Designing a minibinder against an SprT-like domain

How does a small helical protein grip a surface where charged and oily groups lie side by side? This site on an SprT-like domain-containing protein from Pseudomonadota mixes acids, bases, histidines and aromatic rings, many of them on loops. A binder has to cover the hydrophobic parts without stranding the polar ones.

Target: MLTIRGGKQYEKRIAQITIDWAISNLSLGDKKFTLRLLIQALEDCYGECLPDKRRWLSDIPYSFVIKINAGMTIRDFVSTLIHEMIHVRQYIEDTWTHDGERECEELEMFLTDKLWQSGLI

Starting binder, 64 residues: MSKAEIIEILEAILAALYRRARAVQREARESGDDDPRARSELEMLFEMIRLAQRLIRRLRRELQ

In silico complex, binder last:
Amino acid sequence: MLTIRGGKQYEKRIAQITIDWAISNLSLGDKKFTLRLLIQALEDCYGECLPDKRRWLSDIPYSFVIKINAGMTIRDFVSTLIHEMIHVRQYIEDTWTHDGERECEELEMFLTDKLWQSGLI
Amino acid sequence: MSKAEIIEILEAILAALYRRARAVQREARESGDDDPRARSELEMLFEMIRLAQRLIRRLRRELQ
Repeated sequence: MLTIRGGKQYEKRIAQITIDWAISNLSLGDKKFTLRLLIQALEDCYGECLPDKRRWLSDIPYSFVIKINAGMTIRDFVSTLIHEMIHVRQYIEDTWTHDGERECEELEMFLTDKLWQSGLI
Repeated sequence: MSKAEIIEILEAILAALYRRARAVQREARESGDDDPRARSELEMLFEMIRLAQRLIRRLRRELQ
């Protein structure tokens, strides 16, 4: 389940496209998780992703809150959202290595280019 | 110690923090108990995770 709060209409539309695409391209389609996206002003960061505090101890497998800074360029918005979706996969699959942020940034660059070239954005 | 060496250490710490947080969540879900000790540990772990990620991202920008 995905909910999107805040931001302008075009930001919500692009977020939906980006998240659906990322679920497919990160092979998350068979994983049970929930995602709450908050498009809002953030201090000193483009985005963050953490497990949803309301559901830390619930019997629902995984629930995440992604916060994305409002008002970025479309390219930065998409790239940041892909970055945080990679963290979702790292958490669900328990694949966080000692180079997890570097690996995330490298995959982010590759996937963002792939999405951009697809024509969906 | 160089910024690159500091980042390497922080990445290793971050990976350990995530692994522990995931284990705490999984154990609590399987037990079915709303354990206040688990909540307190997760609050501490995720705050450390947030700070470590921000520091890593800042240090990487400074190396660019």

All structures and binding outcomes here are computed, and none is measured. Each round makes one or two swaps in the incumbent, the best binder so far, and is judged against it.

1. Are p.Arg29Lys and p.Glu43Asp together a good or bad idea for binding? Bad, as predicted binding drops. In the binder's first helix, Lys29 still hydrogen-bonds to the target's loop backbone but loses target Pro61. In the second helix, Asp43 keeps the salt bridge to target Lys53 but leaves target Trp56. Either loss could matter, and the starting design stays.

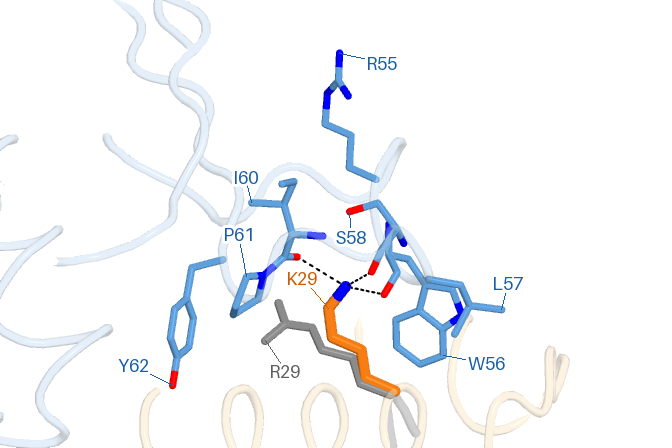
The p.Arg29Lys swap near target Trp56, Ser58, Ile60 and Pro61, with the old side chain gray, the new one orange and target residues blue. These views use one predicted model apiece and draw its polar contacts as dashes; the description keeps to bonds found in a majority of the models.

2. Is the pair p.Gln25Glu and p.Leu42Ile expected to enhance or reduce affinity? It is expected to reduce it. Binder Gln25 hydrogen-bonds to the backbone of target Trp56; glutamate loses that bond while keeping one to target Tyr91. Binder Ile42 still touches that tryptophan and adds target Pro51. The two effects cannot be separated, and neither swap is kept.

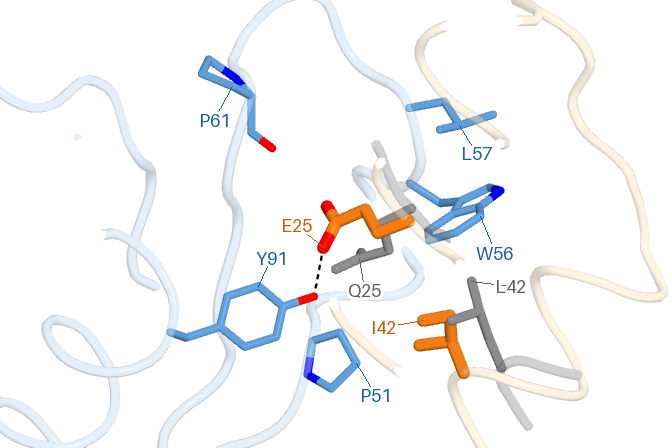
The p.Gln25Glu and p.Leu42Ile swaps with target Pro51, Trp56 and Tyr91.

3. Does p.Arg50Tyr strengthen the binder's hold? No, predicted binding gets much weaker. Binder Arg50 rests against target Leu50, whereas tyrosine lies against target Glu48. Binder Arg54 also switches its salt bridge from that glutamate to target Asp44. A rigid, neutral ring may suit this partly acidic strand poorly, and the arginine stays.

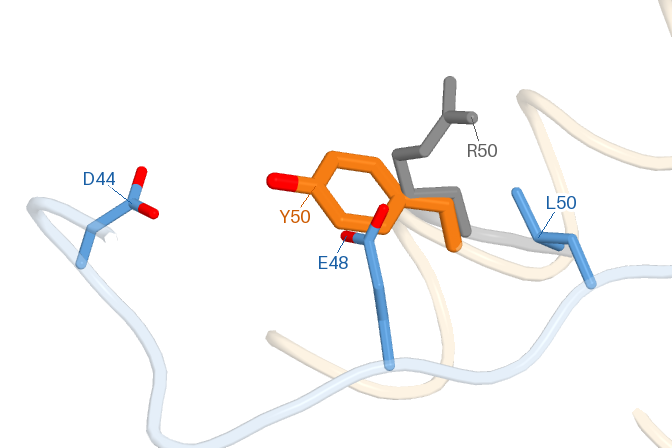
The p.Arg50Tyr swap with target Asp44, Glu48 and Leu50.

4. How about p.Arg39Glu, good idea or bad? Bad, with a steep fall in predicted affinity. Binder Arg39 lies against target Leu57, while glutamate contacts target Trp56 instead. An acid might seem welcome beside this lysine- and arginine-rich loop, but it forms no salt bridge. Arginine's reach may count for more, and the swap is dropped.

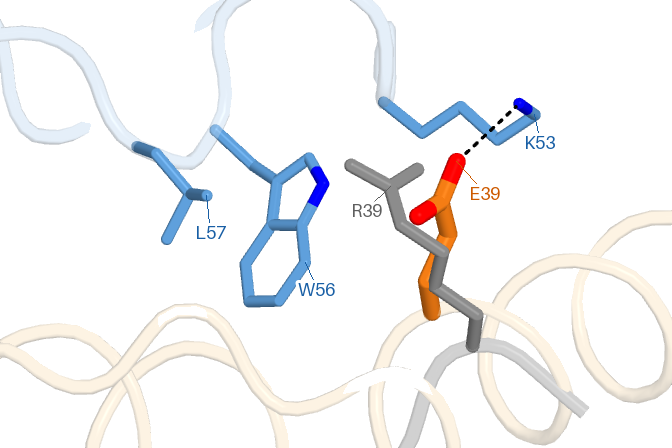
The p.Arg39Glu swap with target Lys53, Trp56 and Leu57.

5. Should p.Arg60Phe enhance or reduce affinity? It is predicted to enhance it. Binder Arg60, late in the second helix, puts its positive charge close to target Arg102. Phenylalanine lies against both that arginine and target Glu101, probably replacing repulsion with useful nonpolar contact. This design becomes the incumbent.

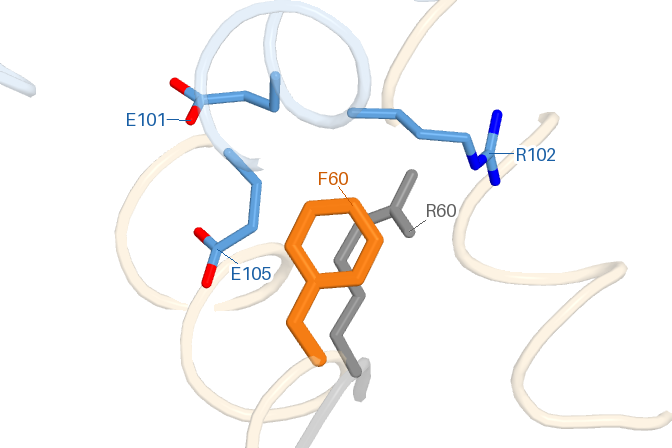
The p.Arg60Phe swap with target Glu101, Arg102 and Glu105.

6. Does p.Tyr18His tighten the grip? Yes, modelled binding strengthens. Both rings at binder position 18 sit against target Tyr91 and Trp96, so these contacts do not explain the gain. The smaller ring may let the first helix settle differently: binder Arg29 gains contacts with target Trp56 and Leu57, though binder Gln25 loses its bond to target Tyr91. His18 is carried forward.

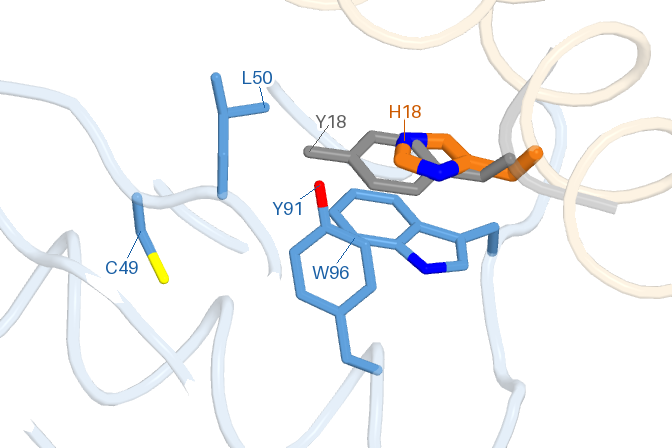
The p.Tyr18His swap with target Tyr91 and Trp96.

7. Is combining p.Arg39Asp with p.Phe46Tyr a good or bad idea? Bad, as computed binding falls sharply. Binder Asp39 gives up target Leu57 and only grazes the loop. Binder Tyr46 keeps target Pro51 but loses target Trp56. The acid at 39 echoes round 4, although this pair cannot establish the cause. Both swaps are discarded.

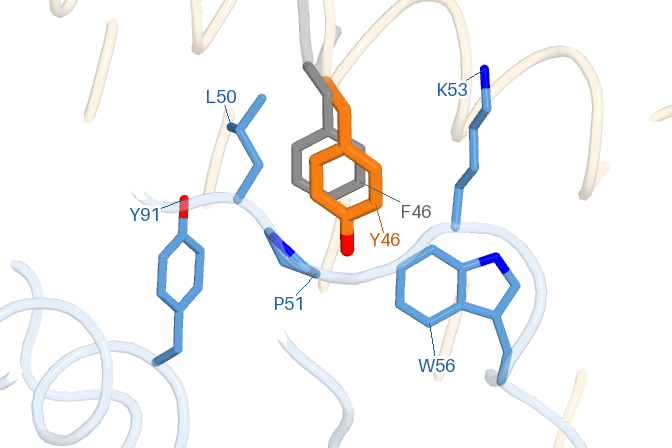
The p.Phe46Tyr swap with target Pro51, Trp56 and Tyr91.

8. Is p.Glu43Asp alone expected to raise or lower affinity? It is expected to lower it greatly. Either acid at binder position 43 forms a salt bridge with target Lys53, but here only glutamate also touches target Trp56. Losing that contact along with one methylene group is a plausible cause. Glu43 stays.

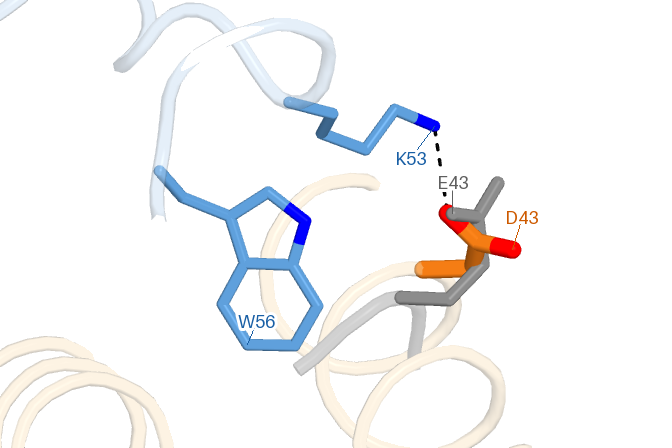
The p.Glu43Asp swap with target Lys53 and Trp56.

9. Does p.Glu11Asp improve the hold? No, predicted binding is far weaker. Binder Glu11 accepts backbone hydrogen bonds from target Gly100, Glu101 and Arg102, at the start of a helix, where exposed amide groups welcome a negative charge. Aspartate misses the third bond yet remains near the like-charged target Asp99. It is probably too short, and the incumbent stands.

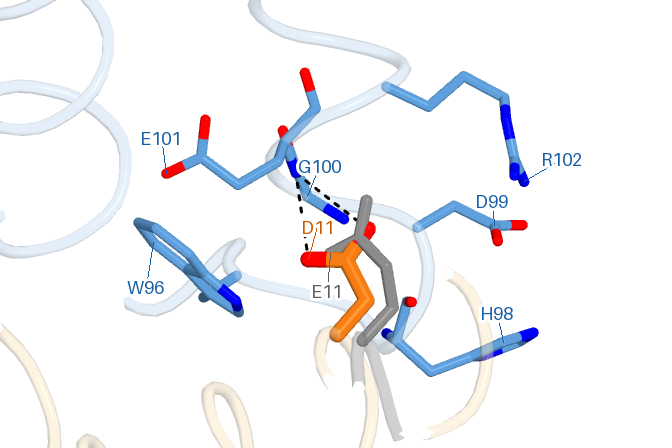
The p.Glu11Asp swap with target Asp99, Gly100, Glu101 and Arg102.

10. Good idea or bad: p.Ala12Val with p.Glu43Asp? Bad, with a large predicted loss. Binder residue 12 only brushes target His98, whether it is alanine or valine. Binder Asp43 again keeps target Lys53 and loses target Trp56. Since that swap was enough on its own in round 8, valine's effect is unclear. Neither is retained.

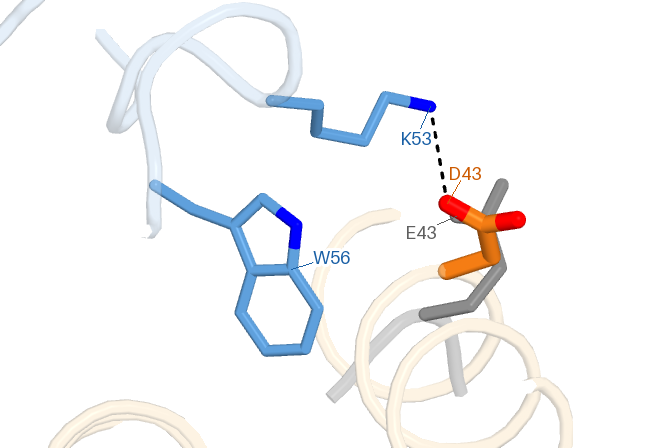
The p.Glu43Asp swap beside target Lys53 and Trp56.

11. Are p.Phe46Tyr and p.Phe60Tyr together expected to enhance or reduce affinity? They are expected to reduce it. Binder Tyr46 keeps target Pro51 and Trp56, while binder Tyr60 keeps target Glu101 and Arg102 and adds Glu105. The contacts offer no clear explanation, though an added hydroxyl can be costly to bury. Both phenylalanines remain.

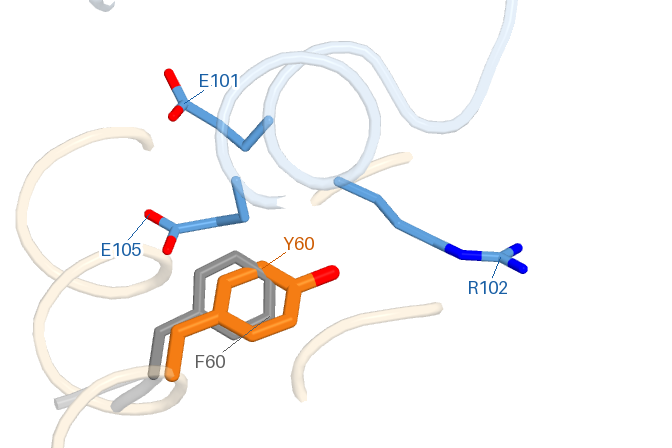
The p.Phe60Tyr swap with target Glu101, Arg102 and Glu105.

12. Do p.Gln53Ser and p.Gln64Arg strengthen the binder's hold? Yes, in the prediction they do. Binder Ser53 preserves glutamine's hydrogen bond to target Glu101 with less bulk. At the binder's tail, Gln64 has no lasting partner, whereas arginine forms a salt bridge with target Glu105. Either or both could help, and both enter the new incumbent.

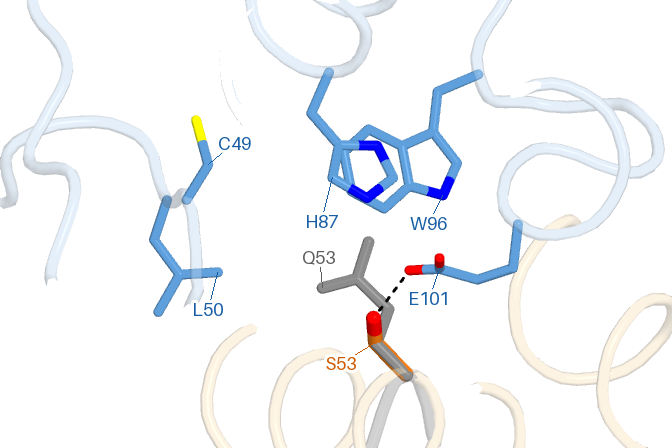
The p.Gln53Ser swap with target His87, Trp96 and Glu101.

13. In this incumbent, is p.Glu43Asp a good or bad idea? Neither, really, as predicted binding holds steady. Binder Glu43 now contacts only target Trp56, and aspartate keeps that contact while adding a salt bridge to target Lys53. Aspartate misses the tryptophan in every earlier loss involving this swap, suggesting that the ring contact matters more than the bridge. With no gain, Glu43 stays.

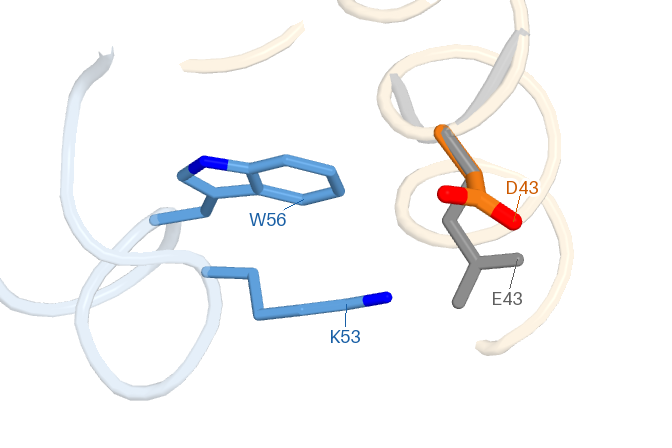
The p.Glu43Asp swap next to target Lys53 and Trp56.

14. Is p.Ser53Tyr expected to enhance or reduce affinity? It is expected to reduce it severely. Binder Ser53 hydrogen-bonds to target Glu101, but the tyrosine variant cannot be placed reliably, so its contacts are unknown. A site that accepts serine and glutamine may lack room for a large ring. Serine remains.

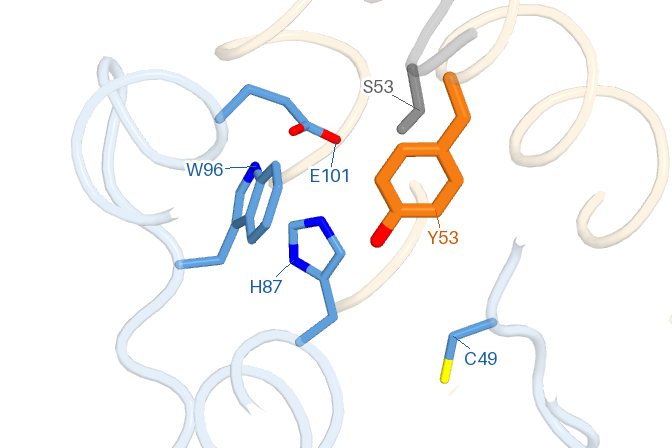
The p.Ser53Tyr swap with target His87, Trp96 and Glu101.

15. Does p.Gln25Val strengthen binding? No, predicted binding stays roughly where it was. Binder Val25 cannot make glutamine's hydrogen bond to the backbone of target Trp56 and only skims that residue and Leu57. The bond appears dispensable here, so its loss alone may not explain round 2. The incumbent is unchanged.

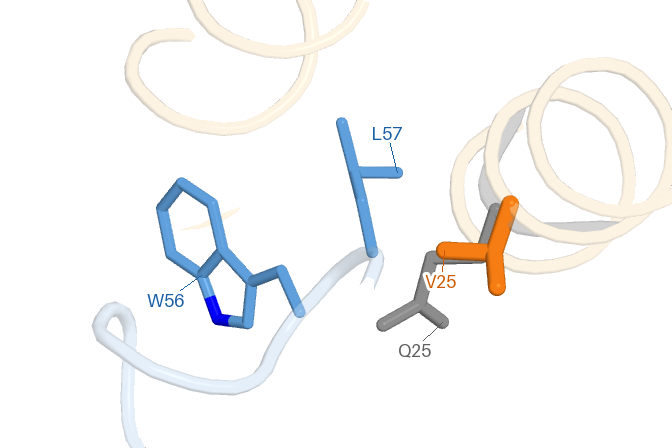
The p.Gln25Val swap with target Trp56 and Leu57.

16. Is p.Phe46Tyr by itself a good or bad idea? Neither, since computed affinity hardly moves. Binder Tyr46 loses target Leu50 but keeps Pro51 and Trp56. This tolerance shifts suspicion toward the accompanying swaps in rounds 7 and 11, although those use an earlier incumbent. Phe46 is retained.

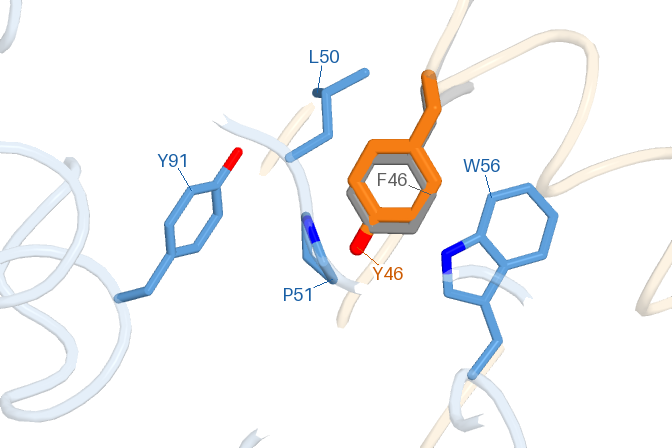
The p.Phe46Tyr swap with target Leu50, Pro51 and Trp56.

17. Should p.Gln25Val with p.Leu55Glu raise or lower affinity? The pair is expected to do neither. Binder Val25 again trades the backbone bond for a glancing touch on target Trp56 and Leu57. Binder residue 55 makes no persistent target contact in either form, which probably explains why a new charge is tolerated. Neither swap is adopted.

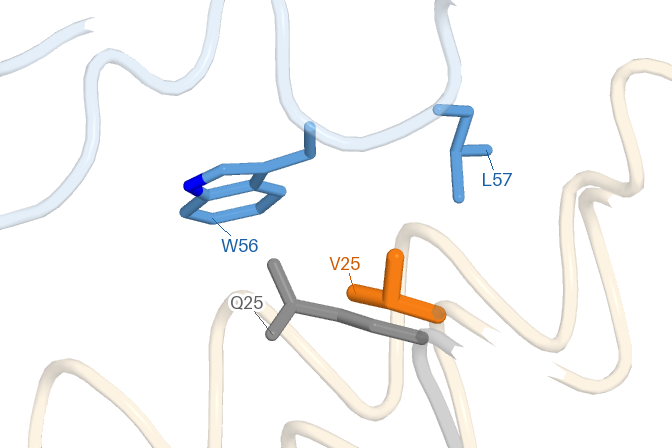
The p.Gln25Val swap beside target Trp56 and Leu57.

18. Does p.Ile7Trp give a firmer hold? No, modelled binding is much weaker. Binder Ile7 only grazes target Arg102, while tryptophan presses against target Glu101 and Arg102. Meanwhile, binder Ser53 and Phe60 both lose contact with that glutamate. The large ring seems to disrupt an already occupied patch, and Ile7 stays.

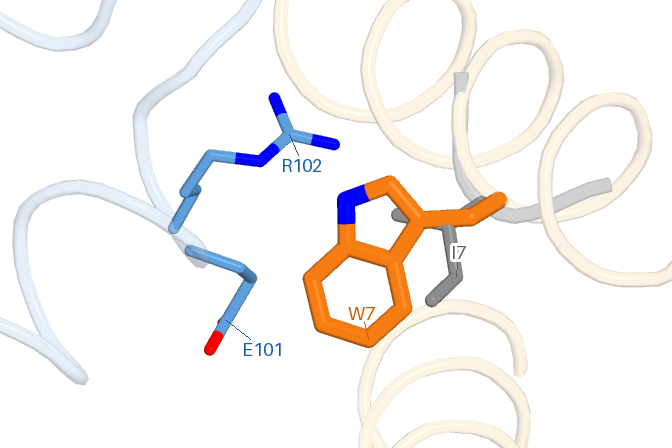
The p.Ile7Trp swap with target Glu101 and Arg102.

The best design overall is the incumbent from round 12, carrying p.Tyr18His, p.Gln53Ser, p.Arg60Phe and p.Gln64Arg. It is predicted to bind far better than the starting design, with a confidently modelled interface.

Its sequence: MSKAEIIEILEAILAALHRRARAVQREARESGDDDPRARSELEMLFEMIRLASRLIRRLFRELR

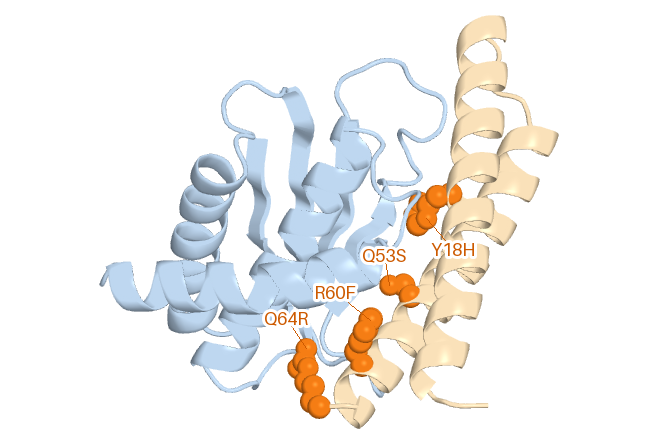
The final complex, with the target pale blue, the binder pale orange and side chains that differ from the start as orange spheres.

What does this target want? Around its helix bearing Glu101, Arg102 and Glu105, the predictions favor binder Glu11, long enough to reach three backbone amides, and neutral Phe60 in place of a like charge. They also favor the combination of a small hydrogen-bonding Ser53 and a terminal Arg64. Against target Tyr91 and Trp96, they prefer histidine to tyrosine at binder position 18.

Along the target's stretch from Glu48 to Leu57, the predictions favor binder arginines at 39 and 50 and continued cover of target Trp56. Glutamate is the more dependable acid at binder position 43, and either phenylalanine or tyrosine can serve at 46. Binder Arg22 and Arg57 form salt bridges with target Asp94 and Glu84, though neither is tested by a swap.

Binder position 25 tolerates valine, and 55 appears to tolerate glutamate. The predictions argue against shortening the binder's Glu11, placing an acid at 39, or introducing bulky rings at 7, 50 or 53.